Client: The target is the Tox-REase-7 domain-containing protein from Skermanella stibiiresistens.

Target sequence: MTVSLNKRFGDAFEAAALSAIRSVVKKTRSYSHALRRITYPDARTDTFLAEVKSGAEVTLTPQIAAQLSIAKEEGLLYYLVVNMQTQVAPEVLARISSHAPSGAEGVAKGMVVRFETSSGKFFRY

Starting binder: MSEKIKERIRKSFKFIKESLKELKESERLFVYSLLVNLLGKMKANGADPEDIKEIARFAKKVLKGKPSGEDLKKLAKIVKKFLS

In silico complex, binder last:
Amino acid sequence: MTVSLNKRFGDAFEAAALSAIRSVVKKTRSYSHALRRITYPDARTDTFLAEVKSGAEVTLTPQIAAQLSIAKEEGLLYYLVVNMQTQVAPEVLARISSHAPSGAEGVAKGMVVRFETSSGKFFRY
Amino acid sequence: MSEKIKERIRKSFKFIKESLKELKESERLFVYSLLVNLLGKMKANGADPEDIKEIARFAKKVLKGKPSGEDLKKLAKIVKKFLS
């Protein structure tokens, strides 16, 4: 049996978006102490966590909440990467835009961006 | 300034510096964002206001233009001075 087309398209989008910023998909097991929850962000570097979503809509899930919590605890930026058609719920936009890693409260923020695979370009959401 | 904050700034700058050696069009928005974050951390921890202005100018150049090797050397001196 072949892997579903949706999974293959999602995996390809994820790989292309992360490659465009010199990152690879790691899905590194990460733990939020504040929320007592394990999550696997798509990329984890020394400076940021990133999550890639290619679906029609992104809402505030426990996964995103835990990733924001981990980024704050570890002093990392948080990036949410979506496709050109994805709708991100206003509360997710607000939480990511107000994200402040420890040591940079009030000045550093998270970012939601669109990635267009055809051009290899990122756009602000 | 704590060693934890210094280490975060070092790691952030290392990533930024590596990206700037061969800046790709796809990376501009992200490198700009990382520079603004670096600037914010430095400002919150007492960096020289004139150095902060220079980092901000550099960040705008990353977003819209092509920073030179001299621009990168100047940025590196500012960050090294702040961490010393």
């Amino acid at each position: 049996m072949t892997v579903s087309l949706n999974k293959r398209f999602g995996d390809a989008f994820e790989a292309a978006a992360l490659s465009a910023i010199r990152s690879v998909v790691k899905k590194t097991r990460s733990y939020s102490h504040a929320l007592r929850r394990i999550t696997y962000p798509d990329a984890r570097t020394d400076t940021f966590l990133a999550e890639v979503k290619s679906g029609a809509e992104v809402t505030l899930t426990p996964q995103i909440a835990a990733q924001l919590s981990i980024a704050k605890e570890e002093g990392l930026l948080y990036y949410l990467v979506v496709n050109m058609q994805t709708q991100v719920a206003p509360e997710v936009l607000a939480r990511i835009s107000s994200h402040a890693p420890s040591g940079a409260e009030g000045v550093a923020k998270g970012m939601v961006v669109r990635f267009e695979t055809s051009s290899g370009k990122f756009f602000r959401y | 300034m704590s060693e934890k904050i210094k280490e975060r700034i070092r790691k952030s700058f290392k990533f930024i510096k590596e990206s700037l050696k061969e800046l790709k069009e796809s990376e501009r928005l992200f490198v700009y964002s990382l520079l603004v974050n670096l600037l914010g951390k430095m400002k919150a921890n007492g960096a020289d206001p004139e150095d902060i202005k220079e980092i901000a100018r550099f960040a705008k150049k990353v977003l819209k233009g092509k920073p030179s090797g001299e621009d990168l050397k100047k940025l590196a001196k500012i960050v090294k001075k702040f961490l010393s």

Consultant: All structures and outcomes here are computational predictions, judged at the binding interface rather than measured.

Client: The first trial swaps S33→H in the binder's second helix. What happens?

Consultant: It outperforms the starting design in silico and becomes the current lead. Serine lies against target Y79 and hydrogen-bonds to it. Histidine does both while also reaching target K109, G110 and M111, so the gain probably comes from covering more surface.

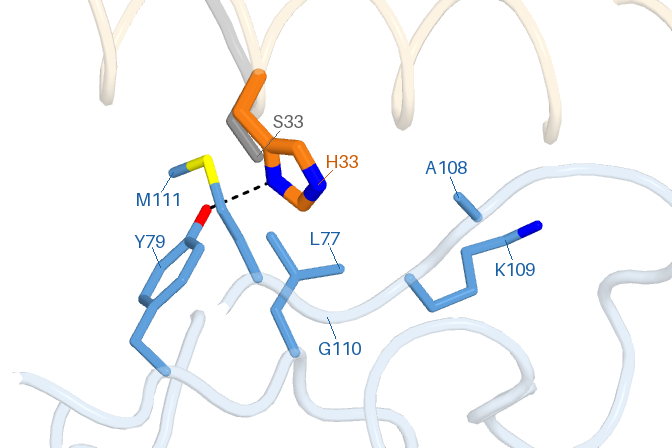
S33→H beside target Y79, K109, G110 and M111, with the old side chain gray, the new one orange and target residues blue. Each close-up shows one of several predicted models, with close polar atoms joined by dashes; some don't hold up in repeat predictions, and the text doesn't count them.

Client: What about E22→Q in the binder's loop, with L29→M and G40→H in helix 2?

Consultant: The set is predicted to be very damaging. In the current lead, binder E22 makes a backbone hydrogen bond to target R22, L29 rests against target M111, F122 and R124, and G40 grazes target V107. The variant cannot be placed reliably, so its contacts are unknown.

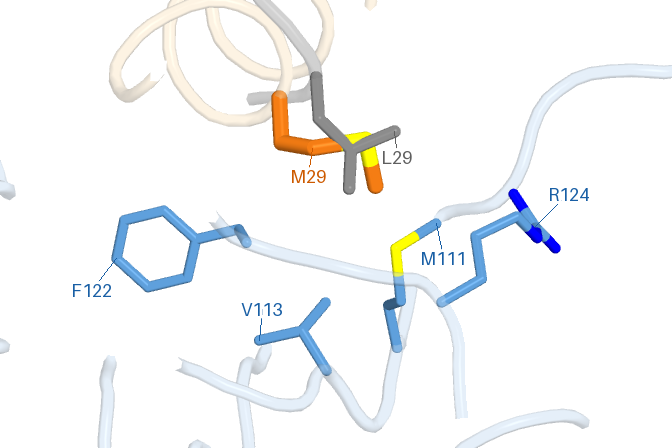
L29→M near target M111, V113, F122 and R124.

Client: And F30→Y with L34→Y, both in helix 2?

Consultant: This pair underperforms badly in silico, with no dependable binding arrangement. Binder F30 normally nestles among target I21, Y79 and F122, while L34 skims target T47, L77 and Y79. An added hydroxyl or a bulkier neighbor may crowd this largely hydrophobic patch.

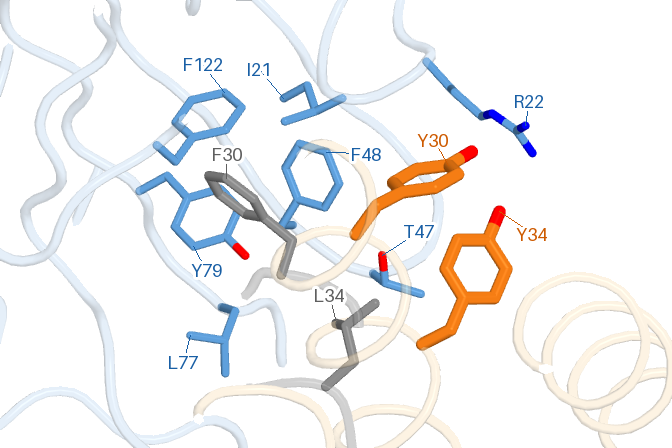
F30→Y and L34→Y amid target I21, T47, L77, Y79 and F122.

Client: How do R8→N in helix 1 and E27→D and N37→W in helix 2 fare?

Consultant: Predicted binding is much weaker, and the binder's position is uncertain. Shortening binder E27 could strain its salt bridge to target R22, and tryptophan may be too large beside target L77. Binder R8 has only glancing contacts to lose.

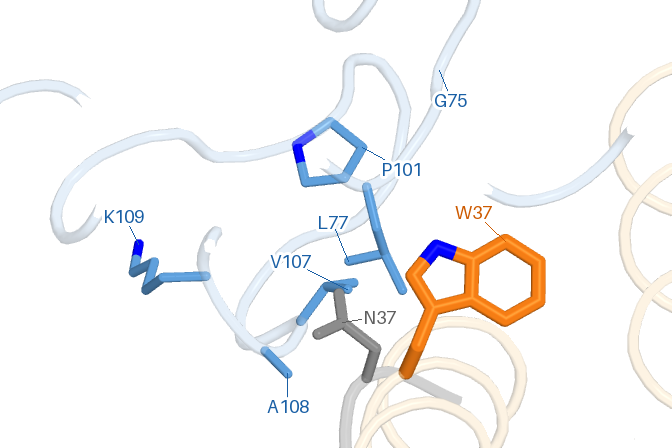
N37→W near target G75, L77, A108 and K109.

Client: Suppose the binder takes three valines: F15→V, S26→V and H33→V.

Consultant: That is predicted to be severely damaging, leaving no trustworthy model of the complex. The swaps remove a helix 1 ring lying on target F48 and the helix 2 side chains that hydrogen-bond to target A20 and Y79. Valine offers neither a ring nor a polar group.

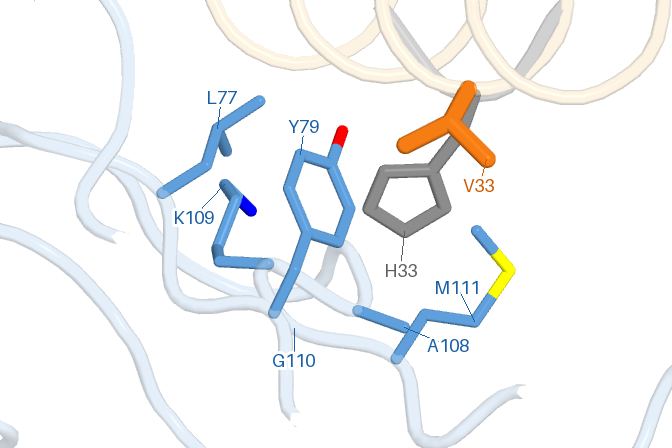
H33→V laid onto the earlier design's pose, near target Y79, K109, G110 and M111.

Client: What of E22→Y and K24→V in the loop, plus F30→A?

Consultant: The variant falls far behind in silico, and its placement is unresolved. Alanine strips away the ring that meets target I21, Y79 and F122. That plausibly matters, but both loop swaps also alter the surroundings of target R22.

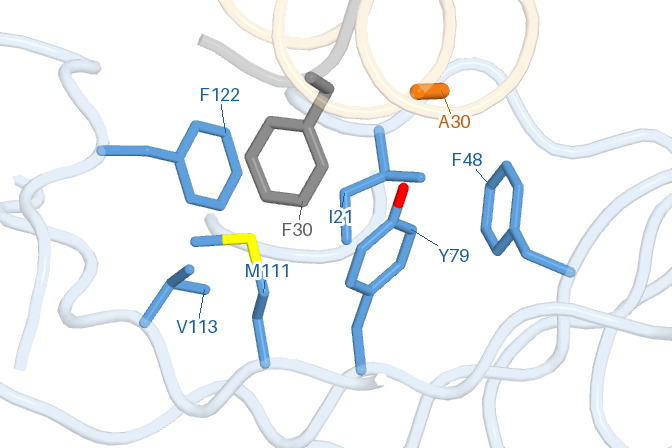
F30→A among target I21, Y79, M111 and F122.

Client: How about F15→Y, N37→V and K41→Y?

Consultant: This design is predicted to bind far more tightly, and all three swaps enter the current lead. Binder Y15 keeps the contact with target F48, adds target R22 and T45, and hydrogen-bonds to the R22 backbone. Along helix 2, V37 meets target A108 as well as L77, and Y41 settles against target A104. Binder S19 also gains a hydrogen bond to target R22 as binder E22 loses its own. No swap can be credited alone.

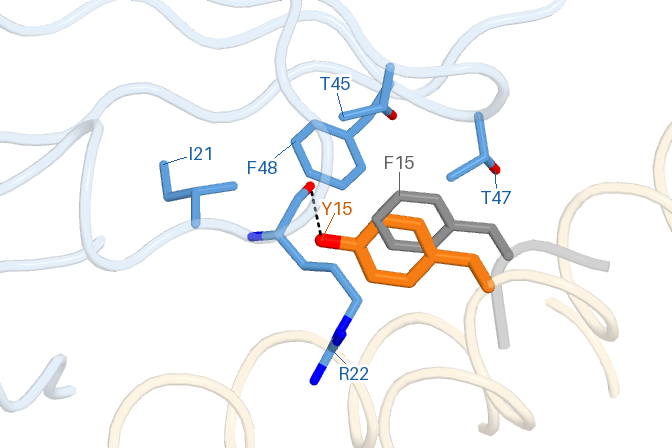
F15→Y beside target R22, T45 and F48.

Client: Then Y15→F, L29→F and V37→Y?

Consultant: Together they underperform by a wide margin in silico. Without its hydroxyl, binder residue 15 retains only target F48. Binder F29 keeps target M111 and V113 but loses F122, F123 and R124. A new hydrogen bond from binder Y37 to the target G75 backbone apparently cannot compensate.

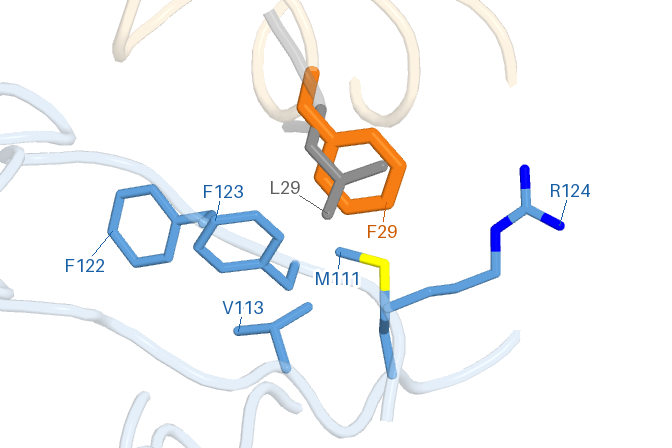
L29→F near target M111, V113, F122, F123 and R124.

Client: What do E25→Q and L34→N do in helix 2?

Consultant: They are predicted to weaken binding greatly. Local contacts explain little: binder residue 25 has no steady partner either way, and residue 34 still just brushes target T47, L77 and Y79. Farther off, binder Y15 loses its hold on target R22 and T45.

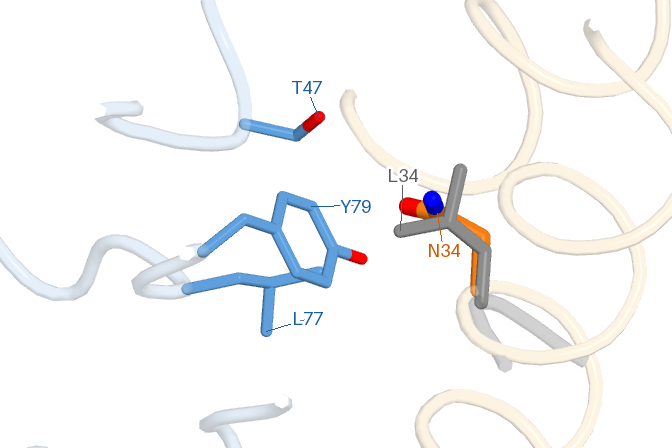
L34→N beside target T47, L77 and Y79.

Client: And S19→D alone, in helix 1?

Consultant: It is predicted to be highly damaging. The hydrogen bond to target R22 becomes a salt bridge, but binder Y15 loses its bond to that residue's backbone and its contacts with target T45 and F48. An attractive charge pair may come at the cost of the neighboring fit.

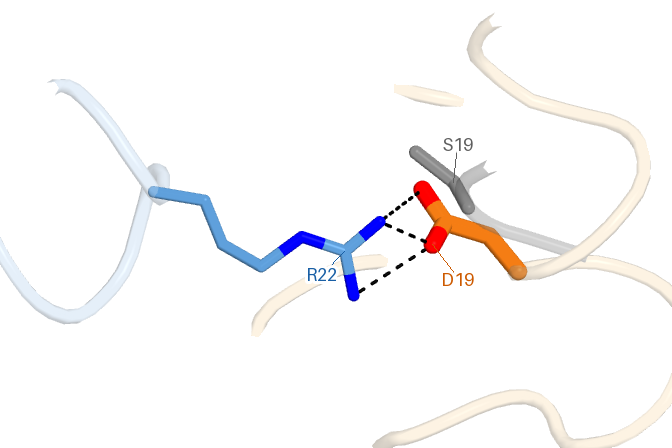
S19→D beside target R22.

Client: What about S19→R, E22→D and L34→H?

Consultant: The combination outperforms the current lead in silico and replaces it. Where leucine only skims, binder H34 sits against target T47, L77 and Y79, hydrogen-bonding to T47 and Y79. A polar ring seems suited to those hydroxyls, though its effect is not isolated. Binder D22 makes a backbone hydrogen bond to target R22. The gain comes even though binder R19 puts positive charge near that arginine and Y15 loses target R22 and T45.

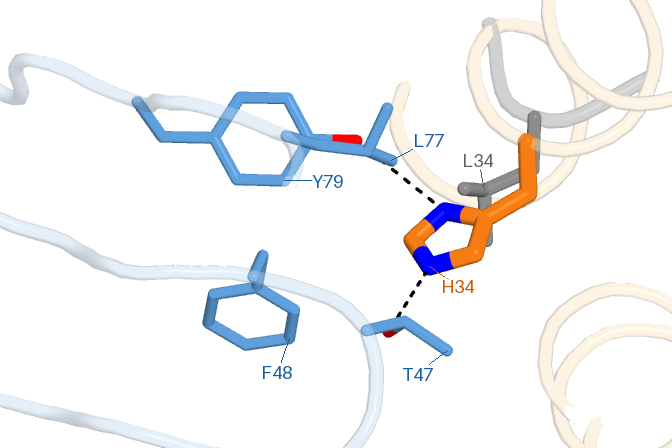
L34→H among target T47, F48, L77 and Y79.

Client: How does the trial with K11→Q, D22→W and L29→A go?

Consultant: Much weaker binding is predicted. Binder Q11, in helix 1, preserves the contact with target D46, but W22 lets go of target R22. Binder A29 scarcely reaches target M111, whereas leucine also covers F122, F123 and R124, so lost hydrophobic coverage probably contributes.

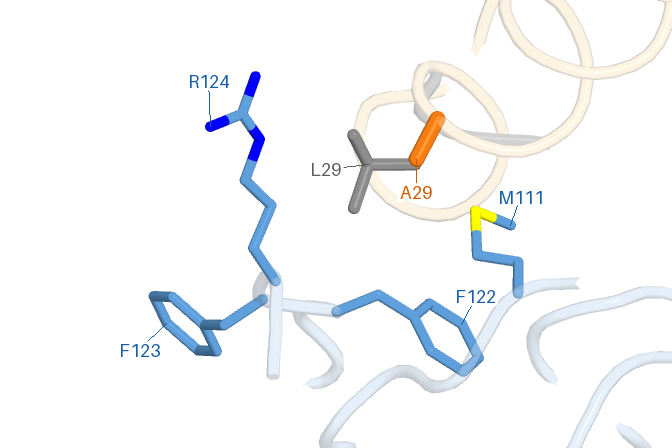
L29→A near target M111, F122, F123 and R124.

Client: And K24→Q, H33→Q and A44→T?

Consultant: These are predicted to be tolerated, with little change, so the current lead stays. Binder Q33 keeps target L77, Y79 and M111, trading the Y79 hydrogen bond for one to the target K109 backbone. Binder Q24 removes a like charge near target R22 but loses contact, and T44 in helix 2 remains peripheral.

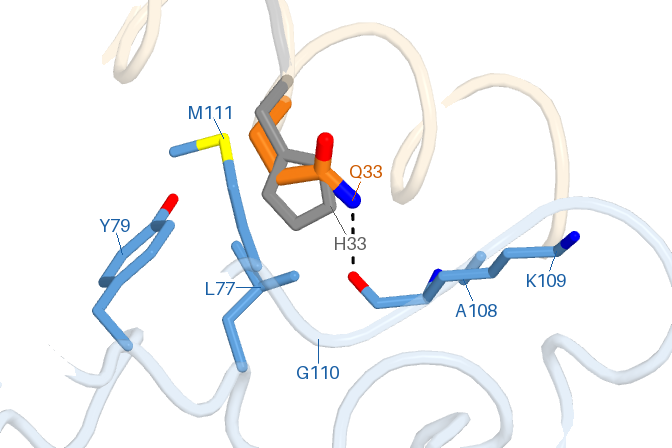
H33→Q beside target L77, Y79, K109 and M111.

Client: What about R8→K with L63→D in helix 3?

Consultant: The result is about level in silico, and neither swap is kept. Binder residue 8 shifts its hydrogen bond from the backbone of target S102 to that of E74. Binder D63 gains a salt bridge with target R124, perhaps offset by the loop's lost contacts with target R22.

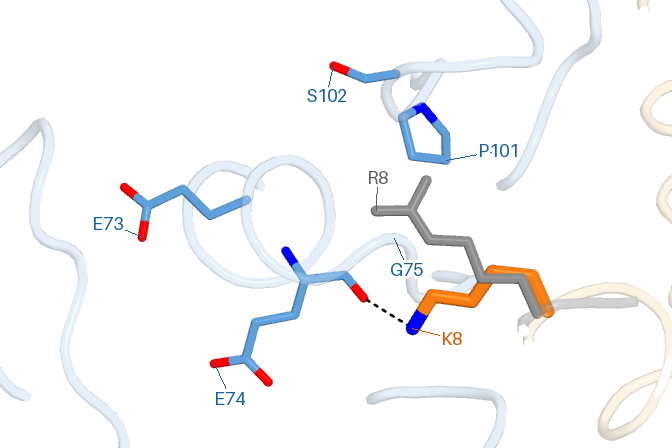
R8→K near target E74, G75 and S102.

Client: How do Y15→D, R19→M and F30→L compare?

Consultant: They underperform heavily in silico. Binder L30 keeps target I21, Y79 and F122 but misses M111, suggesting that the larger ring fills this patch better. Binder D15 gains a hydrogen bond to target T47 while H34 loses its own, and M19 only grazes target R22.

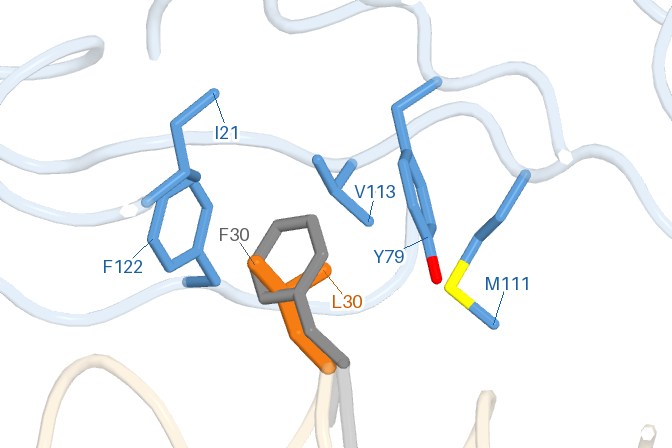
F30→L among target I21, Y79, M111 and F122.

Client: What follows from K11→A, S26→V and V37→I?

Consultant: The variant is predicted to bind more weakly. Binder A11 largely withdraws from target D46, and V26 loses serine's hydrogen bond to the target A20 backbone. Binder I37 keeps target L77 and exchanges K109 for P101 and A108, which seemingly does not repay those losses.

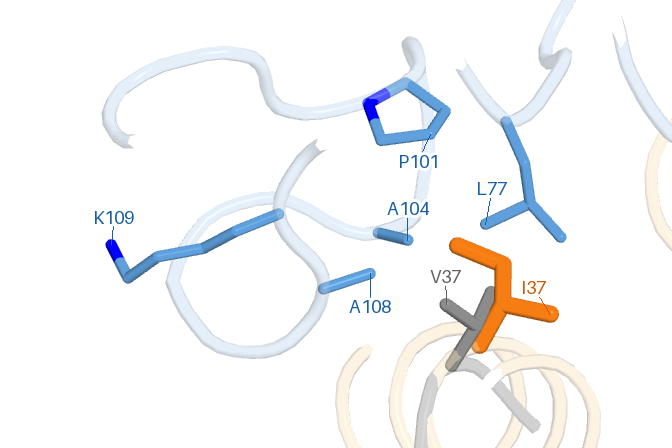
V37→I near target L77, P101, A108 and K109.

Client: And E27→I, H33→I and V37→D, all in helix 2?

Consultant: The predicted damage is large. Binder D37 forms a salt bridge with target K109, but I27 forfeits the one with target R22. Binder I33 loses histidine's hydrogen bond to target Y79 and its reach to K109 and G110. Nonpolar side chains may be poor substitutes at these two sites.

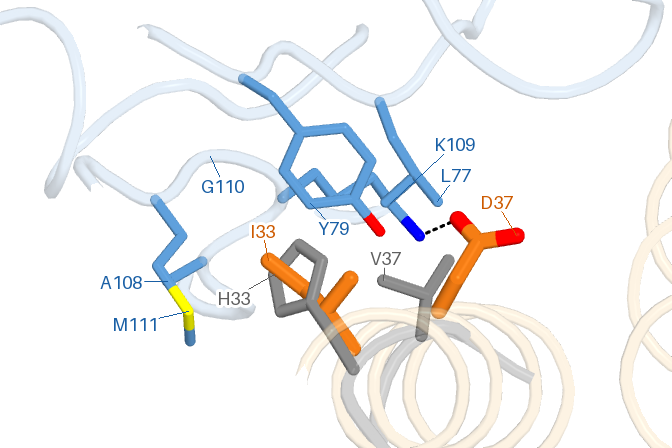
H33→I and V37→D beside target L77, Y79, K109 and M111.

Client: What about Y32→E and L39→R, on the same helix?

Consultant: The pair is predicted to be advantageous and joins the current lead. Tyrosine merely brushes target R124, whereas binder E32 forms a salt bridge with it. That is a plausible cause, although binder residue 39, with no steady target contact before or after, could contribute indirectly.

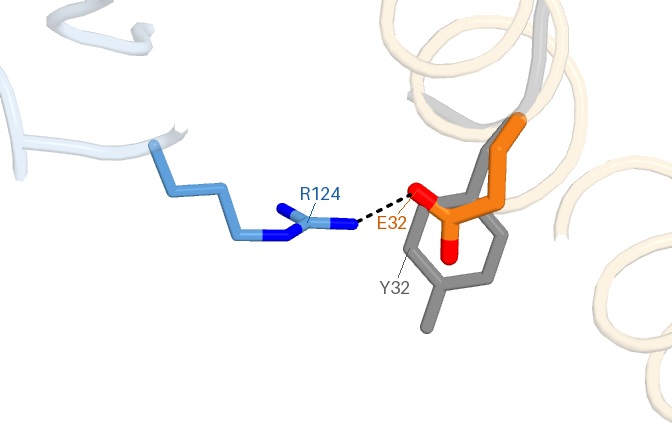
Y32→E beside target R124.

Client: Which design is best overall?

Consultant: This last one, which far outperforms the start in silico. It carries F15→Y, S19→R, E22→D, Y32→E, S33→H, L34→H, N37→V, L39→R and K41→Y.

Final binder: MSEKIKERIRKSFKYIKERLKDLKESERLFVEHHLVVLRGYMKANGADPEDIKEIARFAKKVLKGKPSGEDLKKLAKIVKKFLS

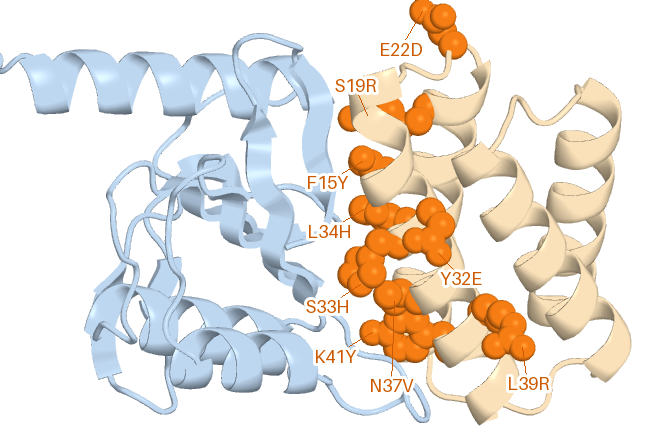
The final complex, with the target pale blue, the binder pale orange and side chains that differ from the start as orange spheres.

Client: So what does this target want from a binder?

Consultant: The predictions favor an interface carried by binder helix 2. Hydrophobic L29 and F30 cover the patch around target I21, M111 and F122, while H33 and H34 combine ring contacts with hydrogen bonds around target Y79. Compact V37 suits target L77, and aromatic Y41 lies along the loop bearing target A104. At the edges, the models favor a small hydrogen-bond donor at binder 26 for target A20, and acids at binder 27 and 32 facing target R22 and R124. Only H33's benefit is shown in isolation.

The predictions argue against aspartate at binder 19 and, less directly because the swaps are grouped, against shrinking 29 or 30, making 26, 27 or 33 nonpolar, or putting large aromatics at 37. A new salt bridge looks worthwhile only when the surrounding fit survives.